# Fitting a nanobody to a Mut7-C domain protein

Exposed hydrophobic side chains are worth burying, but when they lie among charges and backbone groups, a binder must cover them without stranding polar atoms that lose their water. That is the problem at this site on a ubiquitin Mut7-C domain-containing protein from a marine sediment metagenome, where helices, strands and loops meet.

Target sequence: MKIKVHLFGKLKELFQEEKSGDSYCIVINAKHQDTIQDVIKKIGISPKEISHAFLNHQYSSLDRKAKDKARLALFGRDMALIYGQYFPKIKD

Starting nanobody: QVQLVESGGGLVQAGGSLRLSCAASGFTYRPLIKAWYRQAPGKEREWVAAIYIVGSRIKYADSVKGRFTISRDNAKNTVYLQMNSLKPEDTAVYYCYVLGTDEYWGQGTQVTVSA

Predicted complex (target, then binder):
Amino acid sequence: MKIKVHLFGKLKELFQEEKSGDSYCIVINAKHQDTIQDVIKKIGISPKEISHAFLNHQYSSLDRKAKDKARLALFGRDMALIYGQYFPKIKD
Amino acid sequence: QVQLVESGGGLVQAGGSLRLSCAASGFTYRPLIKAWYRQAPGKEREWVAAIYIVGSRIKYADSVKGRFTISRDNAKNTVYLQMNSLKPEDTAVYYCYVLGTDEYWGQGTQVTVSA
């Protein structure tokens, strides 16, 4: 299954040379059983580097299952105060 | 067809050095990440070092930082892992990993570090 991963803050700096735009998007394939945590491991990001994750615009725990054709937004700890306070967290 | 061919493993004494190579072929797109993982007997496969291709960022696991160096040769589509100051704890099968849209793994090369 195919997932669009949007990387914000310091996380996007891994994938680009210059600090530009609000986010950086990559597309990867995930296995049917993969969680958000499994996805971030594929791209070399430790769960400890993640402040917040949104799956299809829903604030989500990392143990939530990835969905086919989903949008996954990942925010680094440098952005914690901006987003996490305003949204209820979804768990599978 | 994507192929990853690893080389450079072997037996070495503690304090010694080895250089692993991974030659990649069959990619039709630029990869996002090239990396090395390892798996010791009875343990889960663990990340060792990675290069993020577009930004040229490099990350190391804490256990190898300062001893291992990942590098690449884009003309040869090859990634290297220079392993210095080897310890018995570094004994493992080392796997080449490439992430494009899909993940690709090499067959692995054995590294054995004797006391």

Residues are numbered sequentially along each chain, not by an antibody scheme. Every structure here is a prediction, and every outcome comes from computed assessment of the interface, not from measurement. Each step makes one substitution in the incumbent, the best design so far, and is compared with it.

## 1. E103N

E103N in CDR3 is strongly disfavored by the calculation. The binder's E103 lies against the target's helical K42 and forms a salt bridge with it. Neutral asparagine is shorter, so losing the charge pair is a plausible cause, though the variant cannot be placed reliably.

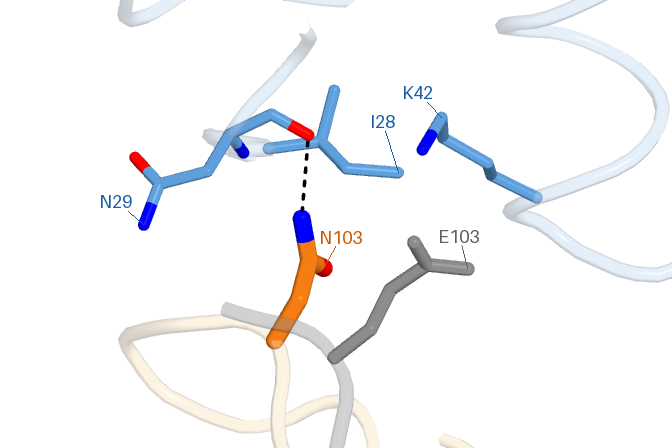
E103N near target I28, N29 and K42, with the old side chain gray, the new one orange and target residues blue. Dashes in these pictures mark polar contacts in a single prediction; the text follows the consensus of the predictions, so the two can differ.

## 2. D102P

The modelled interface deteriorates sharply with D102P. This CDR3 aspartate touches and hydrogen-bonds to the target's strand residue N29. Proline cannot make that side-chain bond and constrains the backbone; either could matter, as the resulting pose is uncertain.

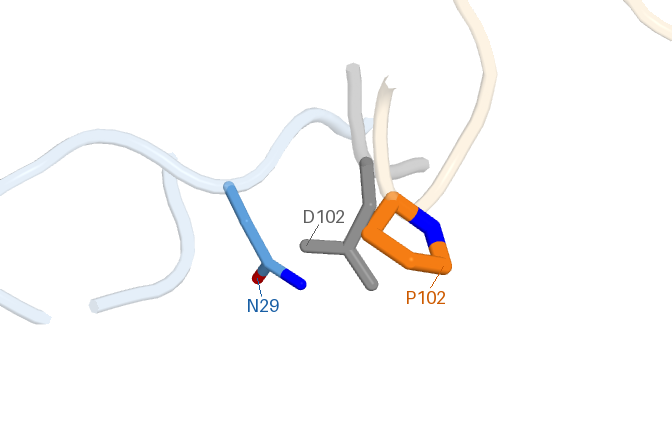
D102P, laid onto the earlier pose, beside target N29.

## 3. R57Y

R57Y in CDR2 leaves predicted binding about level. Arginine contacts target L14 and hydrogen-bonds to the E13 backbone; tyrosine touches both and also bonds to E13. Binder L32 and I53 gain contact with target F15, and binder V54 with L14, yet these additions bring no net benefit. R57 stays.

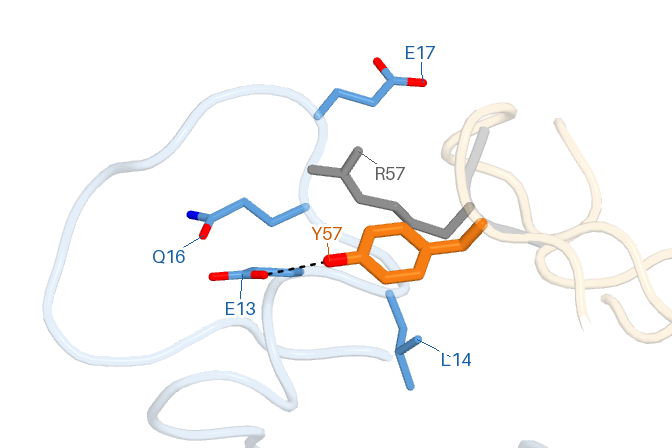
R57Y with target E13, L14, Q16 and E17.

## 4. L99T

L99T is predicted to destabilize the complex severely. In CDR3, leucine rests on the target's I28 and I43, spanning strand and helix. Smaller, more polar threonine probably covers this greasy patch poorly, but no dependable pose emerges to confirm it.

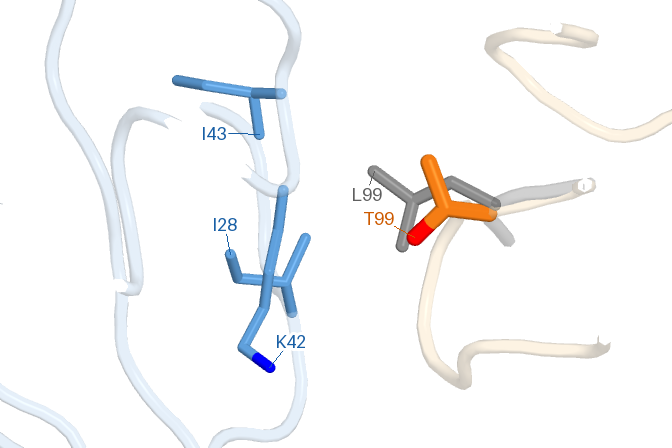
L99T, superimposed on the earlier pose, with target I28, K42 and I43.

## 5. G55L

G55L is expected to hurt. The CDR2 glycine only grazes the target from L14 through E17. Leucine may crowd that stretch or strain a turn that needs glycine's flexibility, though the variant's placement is too uncertain to tell.

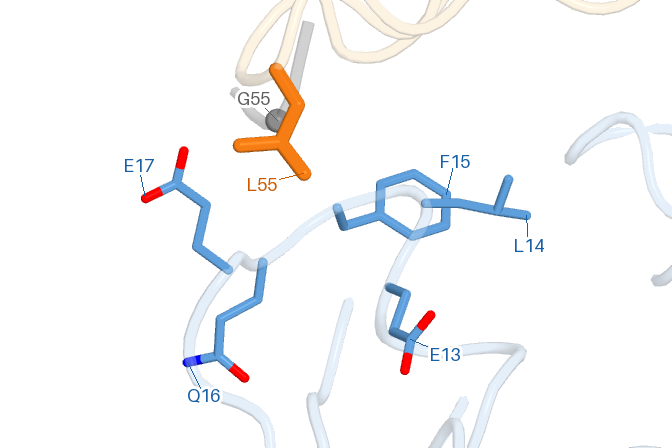
G55L alongside target E13 through E17.

## 6. T101F

With T101F in CDR3, the modelled interface improves. Threonine touches target I28 and N29, with a backbone-to-backbone hydrogen bond to N29. Phenylalanine preserves these and reaches K2 and V27, while binder D102 loses its close packing against N29. Broader coverage of the strands likely explains the gain, and F101 joins the incumbent.

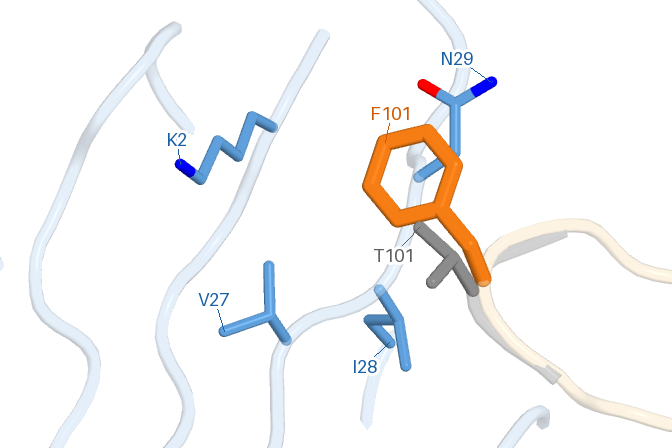
T101F with target K2, V27, I28 and N29.

## 7. F101L

F101L makes little difference to the calculation. Leucine keeps the contacts with target K2, V27, I28 and N29, including the backbone bond, and binder D102 settles against N29 again. Hydrophobic bulk seems to matter more than aromaticity here. The incumbent keeps F101.

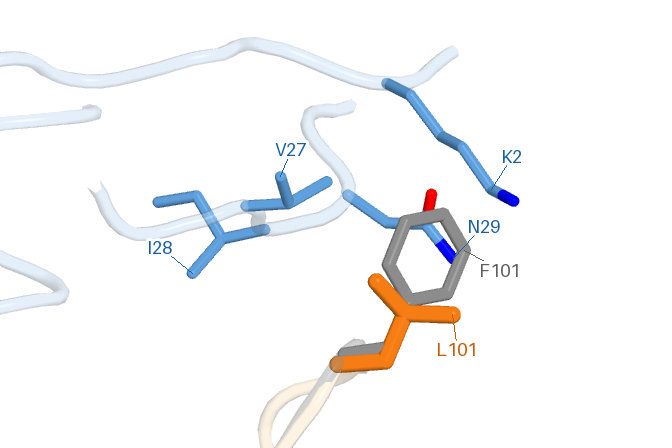
F101L against target K2, V27, I28 and N29.

## 8. L32I

L32I in CDR1 is expected neither to help nor to hurt. Leucine touches the target's strand residue I26, and isoleucine adds F15. Rearranging the same nonpolar volume apparently achieves little, so L32 remains.

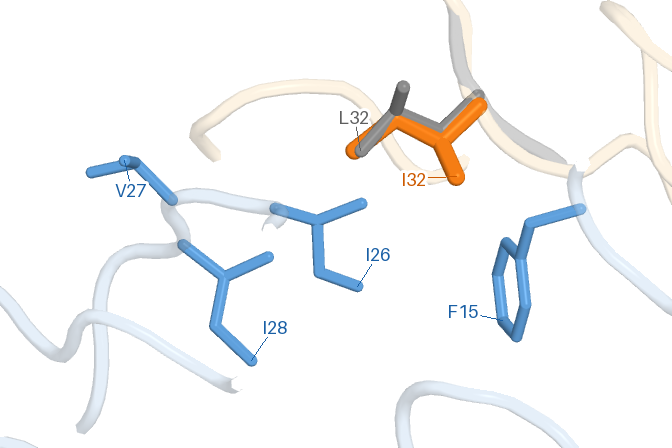
L32I near target F15, I26, V27 and I28.

## 9. V54R

V54R is predicted to boost binding. The CDR2 valine merely brushes target F15 and Y24, whereas arginine reaches the loop residue E17. A salt bridge to E17 also appears, but from the binder's R30, so the benefit may be partly indirect. R54 is carried forward.

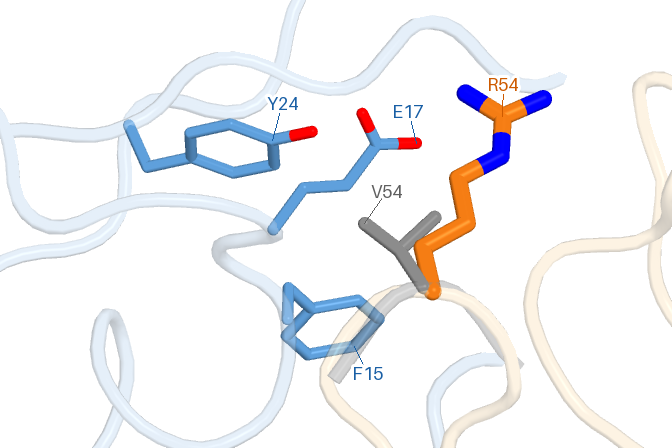
V54R with target F15, E17 and Y24.

## 10. Y52F

The modelled interface holds steady with Y52F in CDR2. Tyrosine covers target L14 and F15 and hydrogen-bonds to the backbone of I43 and G44. Phenylalanine drops those bonds but retains the packing and touches G44, while binder L99 loses contact with I28. The ring appears more important than its hydroxyl. Y52 stays.

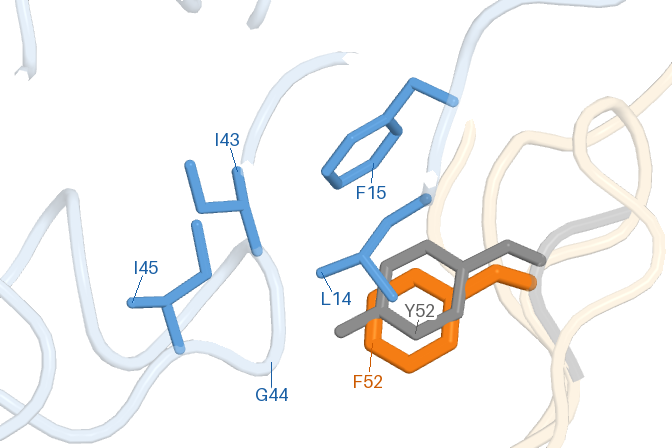
Y52F among target L14, F15, I43, G44 and I45.

## 11. F101L

Tried again with R54 present, F101L is still neutral in the calculation. Leucine now misses target K2 but holds V27, I28 and N29 and the backbone bond, suggesting that the K2 contact is dispensable. F101 is retained.

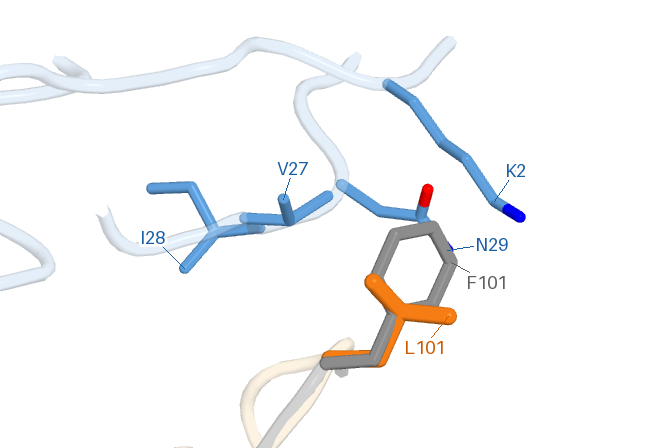
F101L beside target K2, V27, I28 and N29.

## 12. D102Q

D102Q is predicted to diminish binding greatly. Aspartate hydrogen-bonds to target N29; glutamine could too in principle, but is longer and uncharged, and yields no trustworthy pose. Together with proline, this suggests a need for aspartate's particular reach or charge.

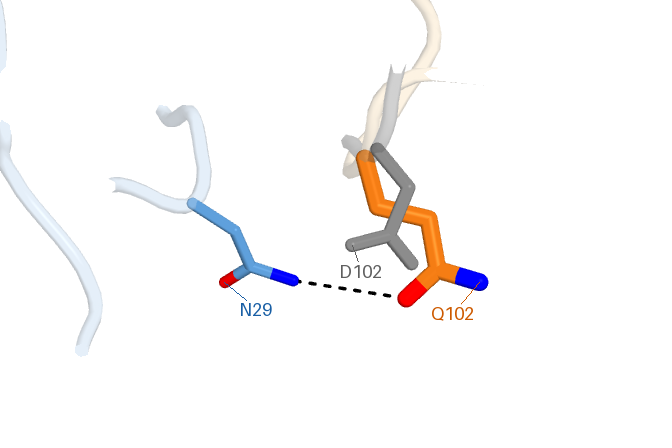
D102Q next to target N29.

## 13. Y97E

The calculation heavily disfavors Y97E in CDR3. Tyrosine hydrogen-bonds to the backbone of target K42. Although that residue is a lysine, glutamate is probably too short for the same job and normally cannot donate to a carbonyl. The variant's binding mode is unresolved.

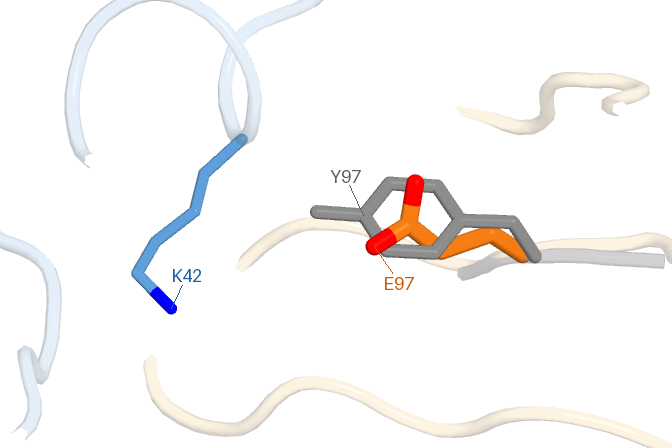
Y97E, overlaid on the earlier pose, with target K42.

## 14. R57K

Predicted binding is essentially unchanged by R57K. In the incumbent, this arginine simply leans on target L14; lysine does likewise and adds E13. With tyrosine also tolerated, the position looks permissive. R57 is kept.

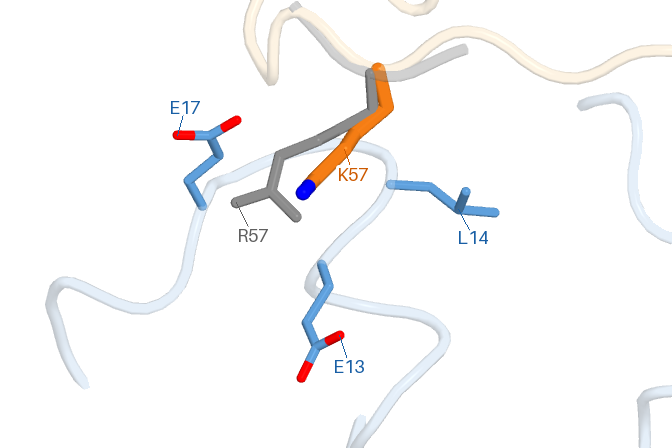
R57K near target E13, L14 and E17.

## 15. L99Y

L99Y is expected to hurt badly. Tyrosine brings a broad ring and a hydroxyl to where leucine meets target I28 and I43, and the model cannot position the variant with confidence. Since smaller threonine also fares poorly, the spot seems to need a nonpolar side chain of about leucine's size.

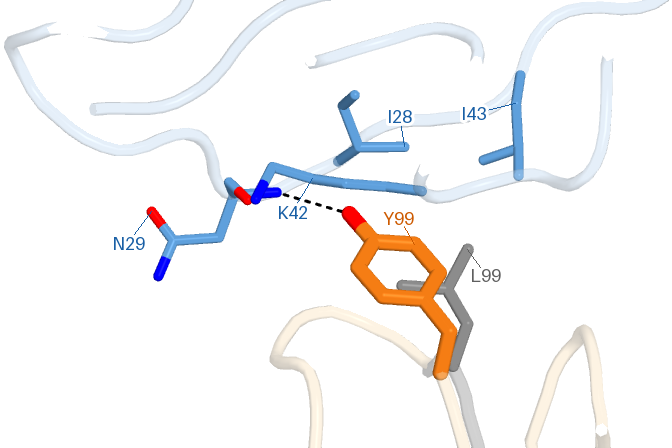
L99Y with target I28, N29, K42 and I43.

## 16. Y97W

Under Y97W, the modelled interface deteriorates markedly. Tryptophan touches target K42 but loses the hydrogen bond to its backbone, and binder E103 no longer nestles against that lysine. Both replacements at 97 lack tyrosine's hydroxyl, whose placement is probably important.

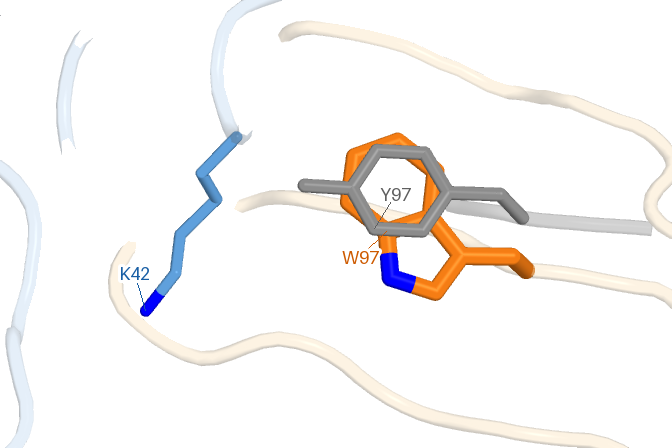
Y97W beside target K42.

## 17. L32Y

L32Y is favored by the calculation. Tyrosine keeps leucine's contact with target I26, extends to I28 and hydrogen-bonds to the V27 backbone. Unlike isoleucine, it offers both longer reach and a polar partner for the strand, which plausibly accounts for the gain. Y32 enters the incumbent.

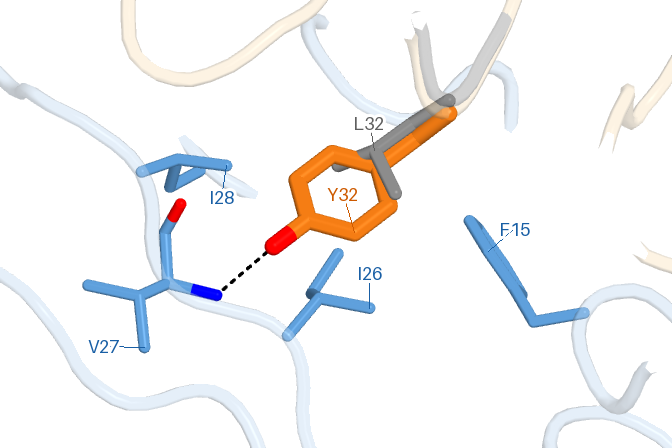
L32Y with target F15, I26, V27 and I28.

## The resulting design

The best design overall combines T101F, V54R and L32Y. It is predicted to bind far better than the starting nanobody, with moderate confidence in the modelled interface.

Final sequence: QVQLVESGGGLVQAGGSLRLSCAASGFTYRPYIKAWYRQAPGKEREWVAAIYIRGSRIKYADSVKGRFTISRDNAKNTVYLQMNSLKPEDTAVYYCYVLGFDEYWGQGTQVTVSA

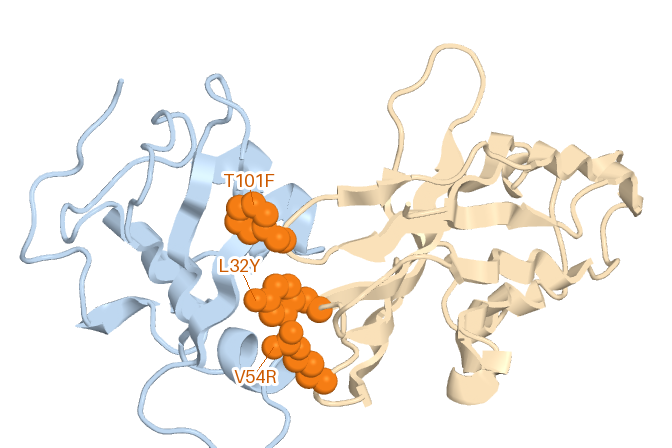
The final complex, with the target pale blue, the binder pale orange and side chains that differ from the start as orange spheres.

## What this target wants

The predictions favor hydrophobic cover anchored by well-placed polar groups. Along the target's strand from I26 to N29, they favor tyrosine at binder position 32, phenylalanine or leucine at 101, and aspartate at 102. Across target I28 and I43, they favor leucine at 99, and around K42, the binder's Y97 and E103.

Over target L14 and F15, either tyrosine or phenylalanine serves at binder position 52, while 57 accepts arginine, lysine or tyrosine. Binder I33 covers F15 and I43, and binder K59 pairs with E49, though neither is tested by substitution. Arginine is favored at 54, perhaps through the bridge from binder R30 to target E17, since R54's own contact is not evident in the final model.

The calculations argue against adding bulk at G55, making L99 smaller or larger with a polar replacement, or giving up the polar interactions of Y97, D102 and E103. An extra contact alone is no guarantee of a predicted gain.